Researcher: The target is a DUF1795 domain-containing protein from Nonomuraea phyllanthi: MEKPDFGYAVHVPQGWDESLPDMKISPWETARFGDPADRRHNFTVYRAPTPPIWTASETAERVQARLKATGFGEFQITSAEIDGRAGTRLDGVKRDAGRTWAIRQYFVVAHDVCFTLGFGSFMPEEDDWLFTAMAERFEILALA

The starting binder is this nanobody: EVQLVESGGGLVQAGGSLRLSCVASGIDIGYFPYAWYRQPPGNERDWVATIAYEETYYADSVKGRFTVSRDNAKNTLYLQMNSLEPEDTATYYCWDAQLRIWGQGTLVTVSS

Predicted starting complex, target first:
Amino acid sequence: MEKPDFGYAVHVPQGWDESLPDMKISPWETARFGDPADRRHNFTVYRAPTPPIWTASETAERVQARLKATGFGEFQITSAEIDGRAGTRLDGVKRDAGRTWAIRQYFVVAHDVCFTLGFGSFMPEEDDWLFTAMAERFEILALA
Amino acid sequence: EVQLVESGGGLVQAGGSLRLSCVASGIDIGYFPYAWYRQPPGNERDWVATIAYEETYYADSVKGRFTVSRDNAKNTLYLQMNSLEPEDTATYYCWDAQLRIWGQGTLVTVSS
Repeated sequence: MEKPDFGYAVHVPQGWDESLPDMKISPWETARFGDPADRRHNFTVYRAPTPPIWTASETAERVQARLKATGFGEFQITSAEIDGRAGTRLDGVKRDAGRTWAIRQYFVVAHDVCFTLGFGSFMPEEDDWLFTAMAERFEILALA
Repeated sequence: EVQLVESGGGLVQAGGSLRLSCVASGIDIGYFPYAWYRQPPGNERDWVATIAYEETYYADSVKGRFTVSRDNAKNTLYLQMNSLEPEDTATYYCWDAQLRIWGQGTLVTVSS
């Protein structure tokens, strides 16, 4: 699925649907995808104007600090490659009422914006292969 | 504990000005997206303005009269409200759009 107005393309599993973004509520959210038959996981793409102040790793560190303040923990920040570009991967979990919500976010800077590939799952070990495959297939389109 | 605390509300005559503040504690506001909403008496919360990084957006009803800004050194968002009208009477809320956290609200009353 191409998002030419936002400058990227994604591959989502068959049967997943797309929720329309509300820019008033989430001004950087460009698309949200999920499986209507299985609400255990989702995928959201953010596109933020992060000019030369924030690298991908600096963005990940700032996001981690804010998530930590809301109860996320068990963080890891590691290197990643997205569409042939150096990027940063952030992992974390929030444990609540016997459930674990795991996040995996990839940050990559291109064309004066930061793309964020935000994955979430209640079953992160089962979804690891899927999120890896989806991240590897993310494409940053050339500017027109 | 993460908190957003609004202040600066009060009673003002039509045509007047107020500056609202939203002080964040427990988090760094940085350049993350924040919005101002307002809830007129007996009505739903309506979007007023958004600031995300250096970009600002306004509802048509406040465009040209209201200005949203931030001061990172004070970890504070501002809403400058000029040329106030009785229709601007509402409780004003700060909203952290990334964490989806509301402030406690500050009441603005504009008398004719």

How does it sit?

Modeller: Numbering sequentially along each chain, the binder's D28, F32, D96 and L99 gather around R66 on a target helix. Its P33, T50 and A52 meet the target loop around P27, while its Y53 rests on another loop at P49 and P51. All structures, and all verdicts on binding, are computed rather than measured.

Researcher: True or false: A97V in CDR3 would cost some binding.

Modeller: False; predicted binding rises greatly. Alanine only grazes the target's I25 and P27, whereas valine rests against S26, probably filling spare room. The binder's W47 and Y57 also gain contacts with target I25 and K24, respectively. A97V is kept.

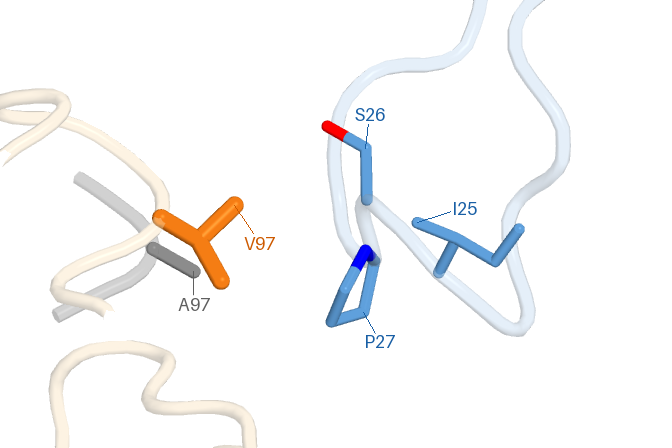
A97V beside target I25, S26 and P27, with the old side chain gray, the new one orange and target residues blue. Only one of the repeated predictions is pictured each time, with dashes for its possible hydrogen bonds; the text goes by what most predictions agree on, which may be fewer bonds.

Researcher: I'm considering ordering A52D, in CDR2. Does it bind better or worse than the best design so far?

Modeller: Far worse, by prediction. Alanine lies against the target's P27 and W28, and the variant cannot be placed reliably. Burying a charge against those rings is probably costly.

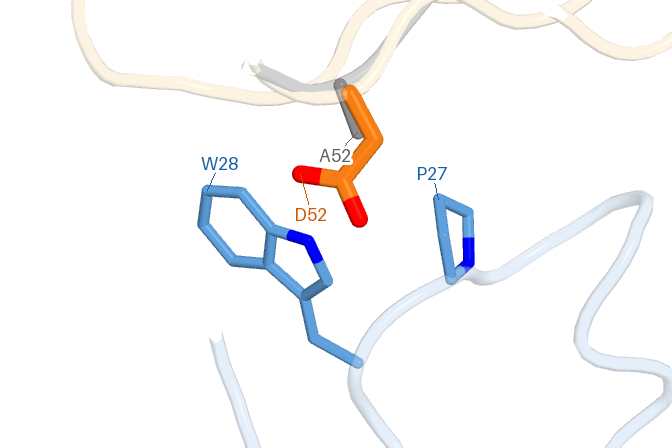
A52D overlaid on the earlier pose, with target P27 and W28.

Researcher: Which way does Y53E, next door, shift affinity?

Modeller: Sharply downward, in the prediction. Tyrosine contacts the target's P49 and P51, and with glutamate no clear binding mode emerges. Aromatic rings stack well on prolines, which a carboxylate is unlikely to match.

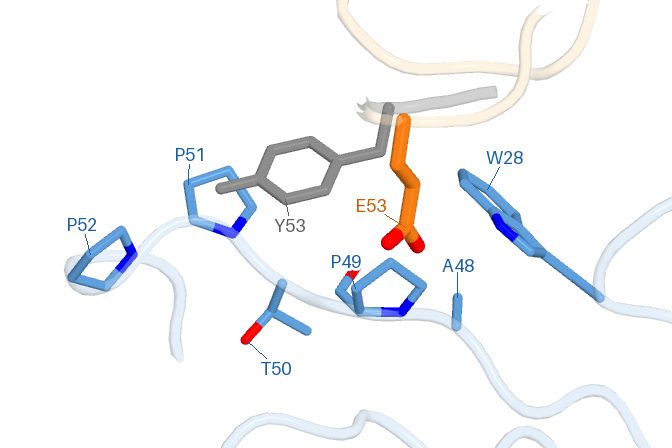
Y53E on the earlier pose, with target W28, P49 and P51.

Researcher: Is P33E, in CDR1, predicted to be the better binder?

Modeller: No, predicted far worse. Proline nestles against the target's P27 and W28, and the variant's placement is uncertain. Glutamate may both loosen CDR1 and put charge on a nonpolar patch.

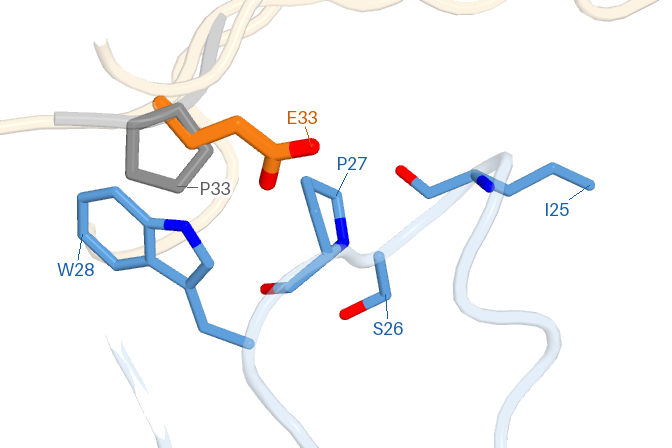
P33E on the earlier pose, beside target I25 through W28.

Researcher: True or false: I101T in CDR3 would weaken binding.

Modeller: True, predicted binding falls. Isoleucine brushes the target's T70, while threonine makes no lasting contact, though binder I27 gains one with target R66. So faint a lost contact hardly explains the drop.

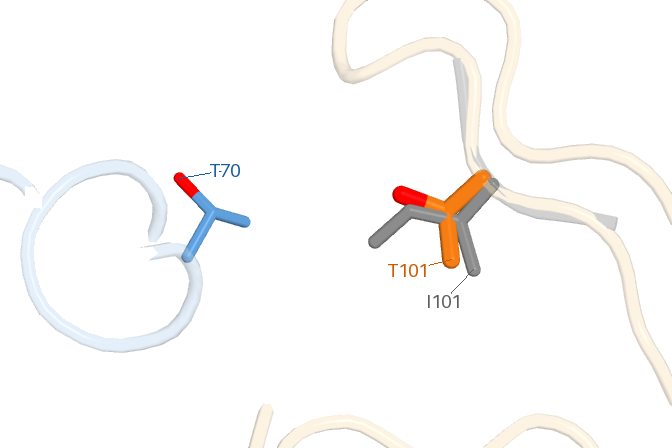
I101T with target T70.

Researcher: Would L99D, also in CDR3, bind better or worse?

Modeller: Far worse, as modelled. Leucine lies against R66 and T70 on the target helix, and the variant has no dependable pose. Aspartate might seem a natural partner for arginine, but this spot appears to need nonpolar packing.

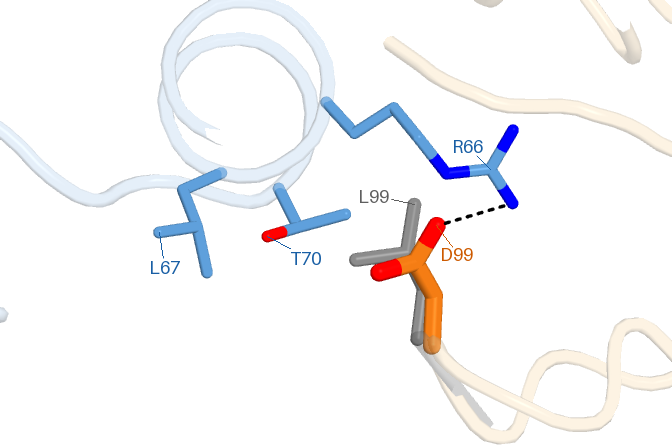
L99D with target R66, L67 and T70.

Researcher: Predict how F32D and P33K together shift affinity.

Modeller: Downward; expected affinity drops steeply. The binder's F32 sits on target R62, V63 and R66, and its P33 on target P27 and W28. With both charged, no convincing complex forms. Lost packing is the likely cause, but this variant cannot apportion the blame.

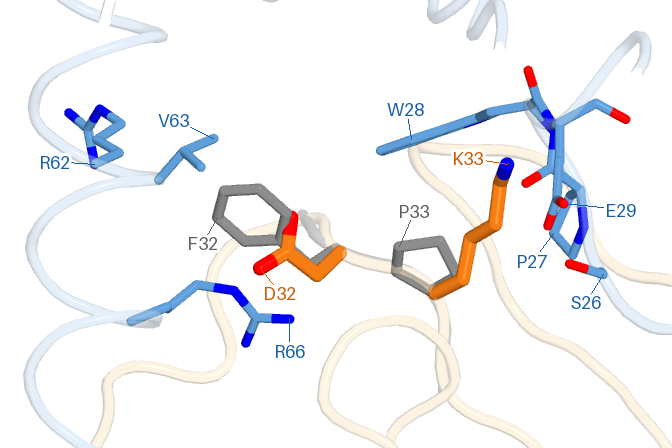
F32D and P33K on the earlier pose, with target P27, W28, R62, V63 and R66.

Researcher: Is Y31M, in CDR1, predicted to bind better?

Modeller: No, predicted worse. Tyrosine presses on the target's P51 and W54, while methionine only skims those and W28. Binder I27 gains contact with target R66, but that apparently cannot make up for the flat ring.

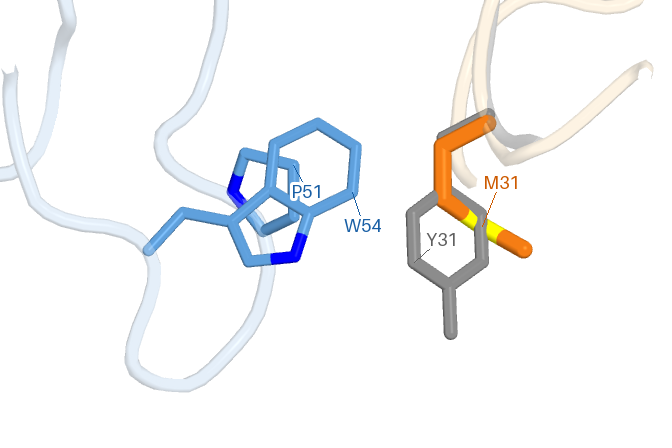
Y31M with target P51 and W54.

Researcher: True or false: F32M would cost binding.

Modeller: True, and the predicted loss is large. Without phenylalanine against the target's R62, V63 and R66, the binder finds no settled position. Methionine is hydrophobic too, so the ring's shape probably matters.

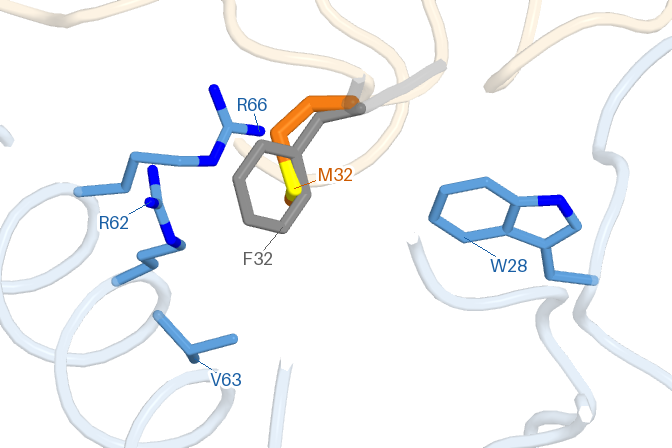
F32M on the earlier pose, with target W28, R62, V63 and R66.

Researcher: And if I order F32A, is that better or worse?

Modeller: Predicted binding is far worse, again without a trustworthy pose. A methyl group presumably cannot span the target's R62, V63 and R66 as the ring does. The best design so far still carries only A97V.

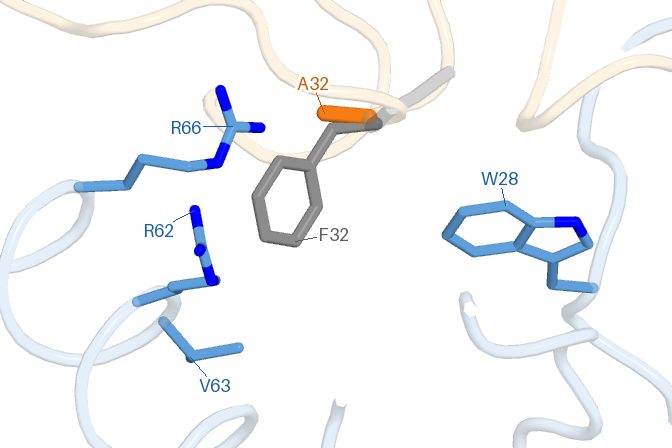
F32A overlaid on the earlier pose, near target W28, R62, V63 and R66.

Researcher: In which direction does Y34L, in CDR1, move affinity?

Modeller: Upward; predicted affinity rises. Tyrosine hydrogen-bonds to the target's R66, while leucine has no persistent target contact, so the contacts don't explain the gain. Y34L is carried forward.

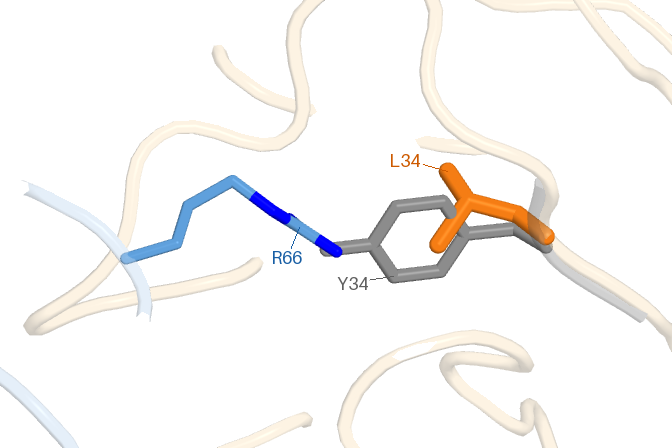
Y34L with target R66.

Researcher: Is L99V predicted to improve on that?

Modeller: No, predicted far worse. Leucine reaches the target's R66 and T70, whereas the valine variant cannot be placed with confidence. Valine is nonpolar but shorter and, like aspartate, probably lacks the reach and shape to pack there.

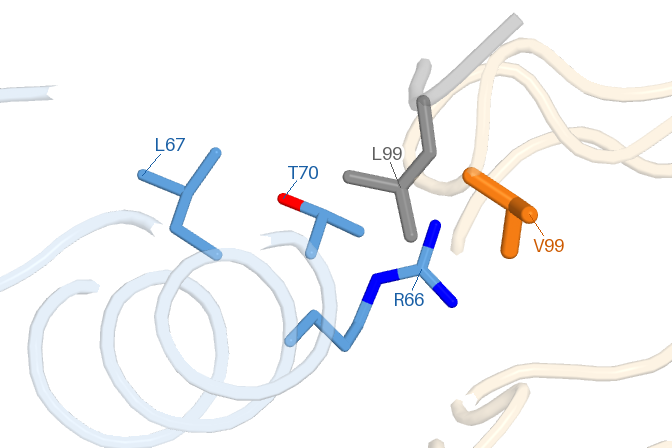
L99V on the earlier pose, with target R66, L67 and T70.

Researcher: True or false: T50M in CDR2, together with L99Y, would cost binding.

Modeller: True, modelled binding drops heavily. The binder's T50 hydrogen-bonds to the backbone of target K24 and touches P27, while its L99 meets target R66 and T70. The variant has no reliable pose. Either larger side chain could crowd the interface.

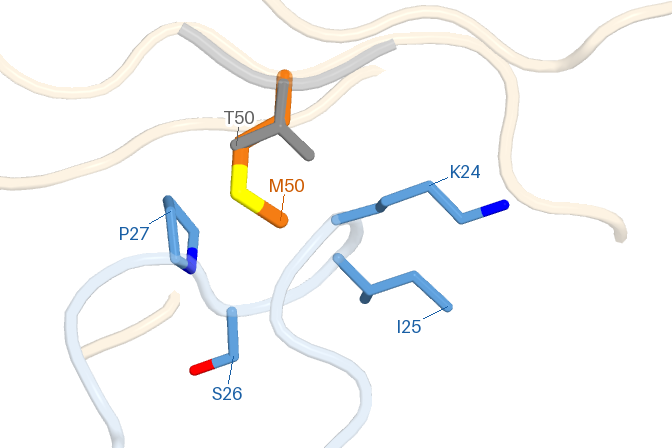
T50M on the earlier pose, beside target K24 through P27.

Researcher: Would T50S bind better or worse than the best design so far?

Modeller: Better, by prediction. Serine keeps the hydrogen bond to target K24 but gives up contact with P27, which binder V97 now reaches. Shedding a methyl group may let the loop settle more comfortably. T50S is kept.

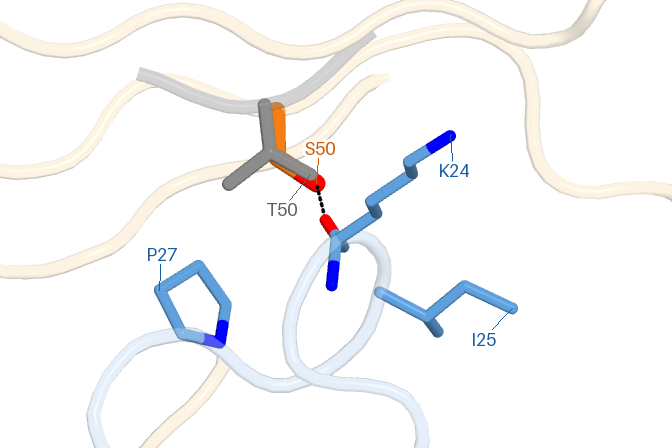
T50S with target K24, I25 and P27.

Researcher: Which way does S50F then shift affinity?

Modeller: Far downward, as computed. Phenylalanine has no hydroxyl to offer the backbone of target K24, and no clear pose emerges. The site probably lacks room for a ring.

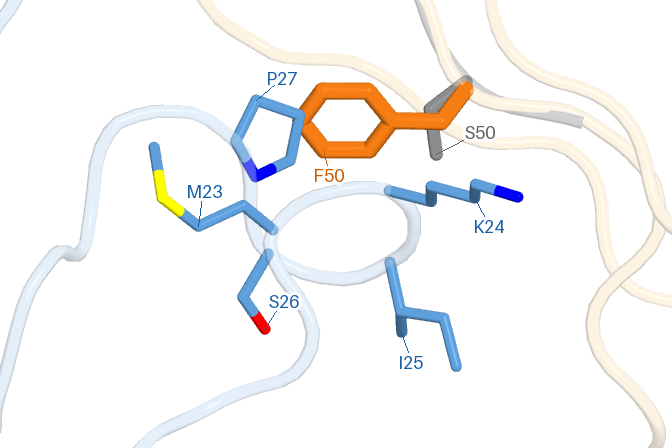
S50F on the earlier pose, beside target M23 through P27.

Researcher: Is G30S in CDR1, with E54R in CDR2, predicted to be better?

Modeller: Yes, predicted better. Unlike glycine, S30 lightly touches target W54, while binder position 54 has no stable contact before or after. New contacts join binder F32 to target W54, S50 to P27, and Y53 to T50. Binder I27 leaves target R66, and Y31 loses target W28 and a hydrogen bond to the P49 backbone. Neither mutation can be credited alone, and both are kept.

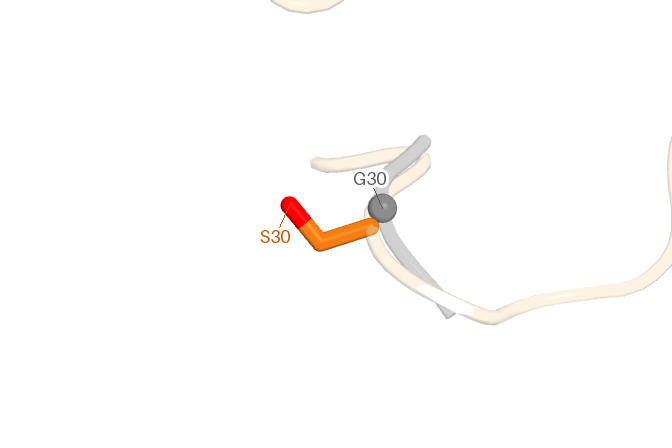
G30S, with no target residue close enough to draw.

Researcher: True or false: V97A with Q98F, in CDR3, would cost binding.

Modeller: True, the predicted loss is large. Alanine trades valine's packing on target S26 and P27 for glancing contact with I25 and P27. Glutamine only skims target W28, Y46 and R66, whereas phenylalanine rests on Y46 and V63. Binder F32 gains target W28, and R100 forms a salt bridge with target E29, but binder S50 loses target P27, and E55 loses target W28 and P49. Given the earlier A97V result, the reversal probably contributes; the effect of Q98F alone is unknown.

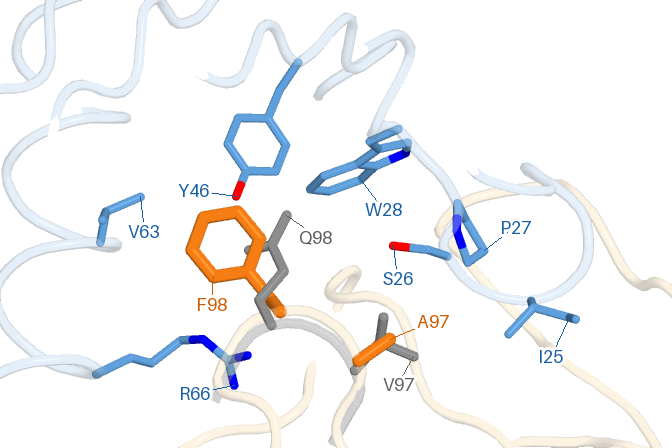
V97A and Q98F with target S26, P27, Y46, V63 and R66.

Researcher: Which design is best overall?

Modeller: The one carrying G30S, Y34L, T50S, E54R and A97V, predicted to bind far better than the start, with a confidently modelled interface: EVQLVESGGGLVQAGGSLRLSCVASGIDISYFPLAWYRQPPGNERDWVASIAYRETYYADSVKGRFTVSRDNAKNTLYLQMNSLEPEDTATYYCWDVQLRIWGQGTLVTVSS

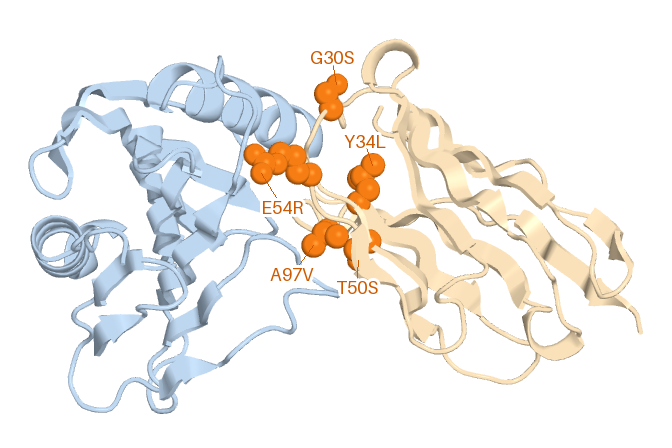
The final complex, with the target pale blue, the binder pale orange and side chains that differ from the start as orange spheres.

Researcher: What does this target want from a binder?

Modeller: The predictions favor closely fitted, largely nonpolar packing. Against the target helix, that means phenylalanine at binder position 32 and leucine at 99. The binder's D28 and D96 add salt bridges to target R62 and R66, though neither is varied here.

Along the target loop from K24 to W28, the predictions favor compact binder residues: proline at 33, alanine at 52, valine at 97 and a hydrogen-bonding serine at 50. Around target P49, P51 and W54, they favor the binder's tyrosines at 31 and 53. They also prefer leucine at 34 and isoleucine at 101, for reasons the contacts leave unclear.

They argue against putting charge at the packing positions, replacing the rings at 31, 32 or 53, shortening 99, or adding bulk at 50.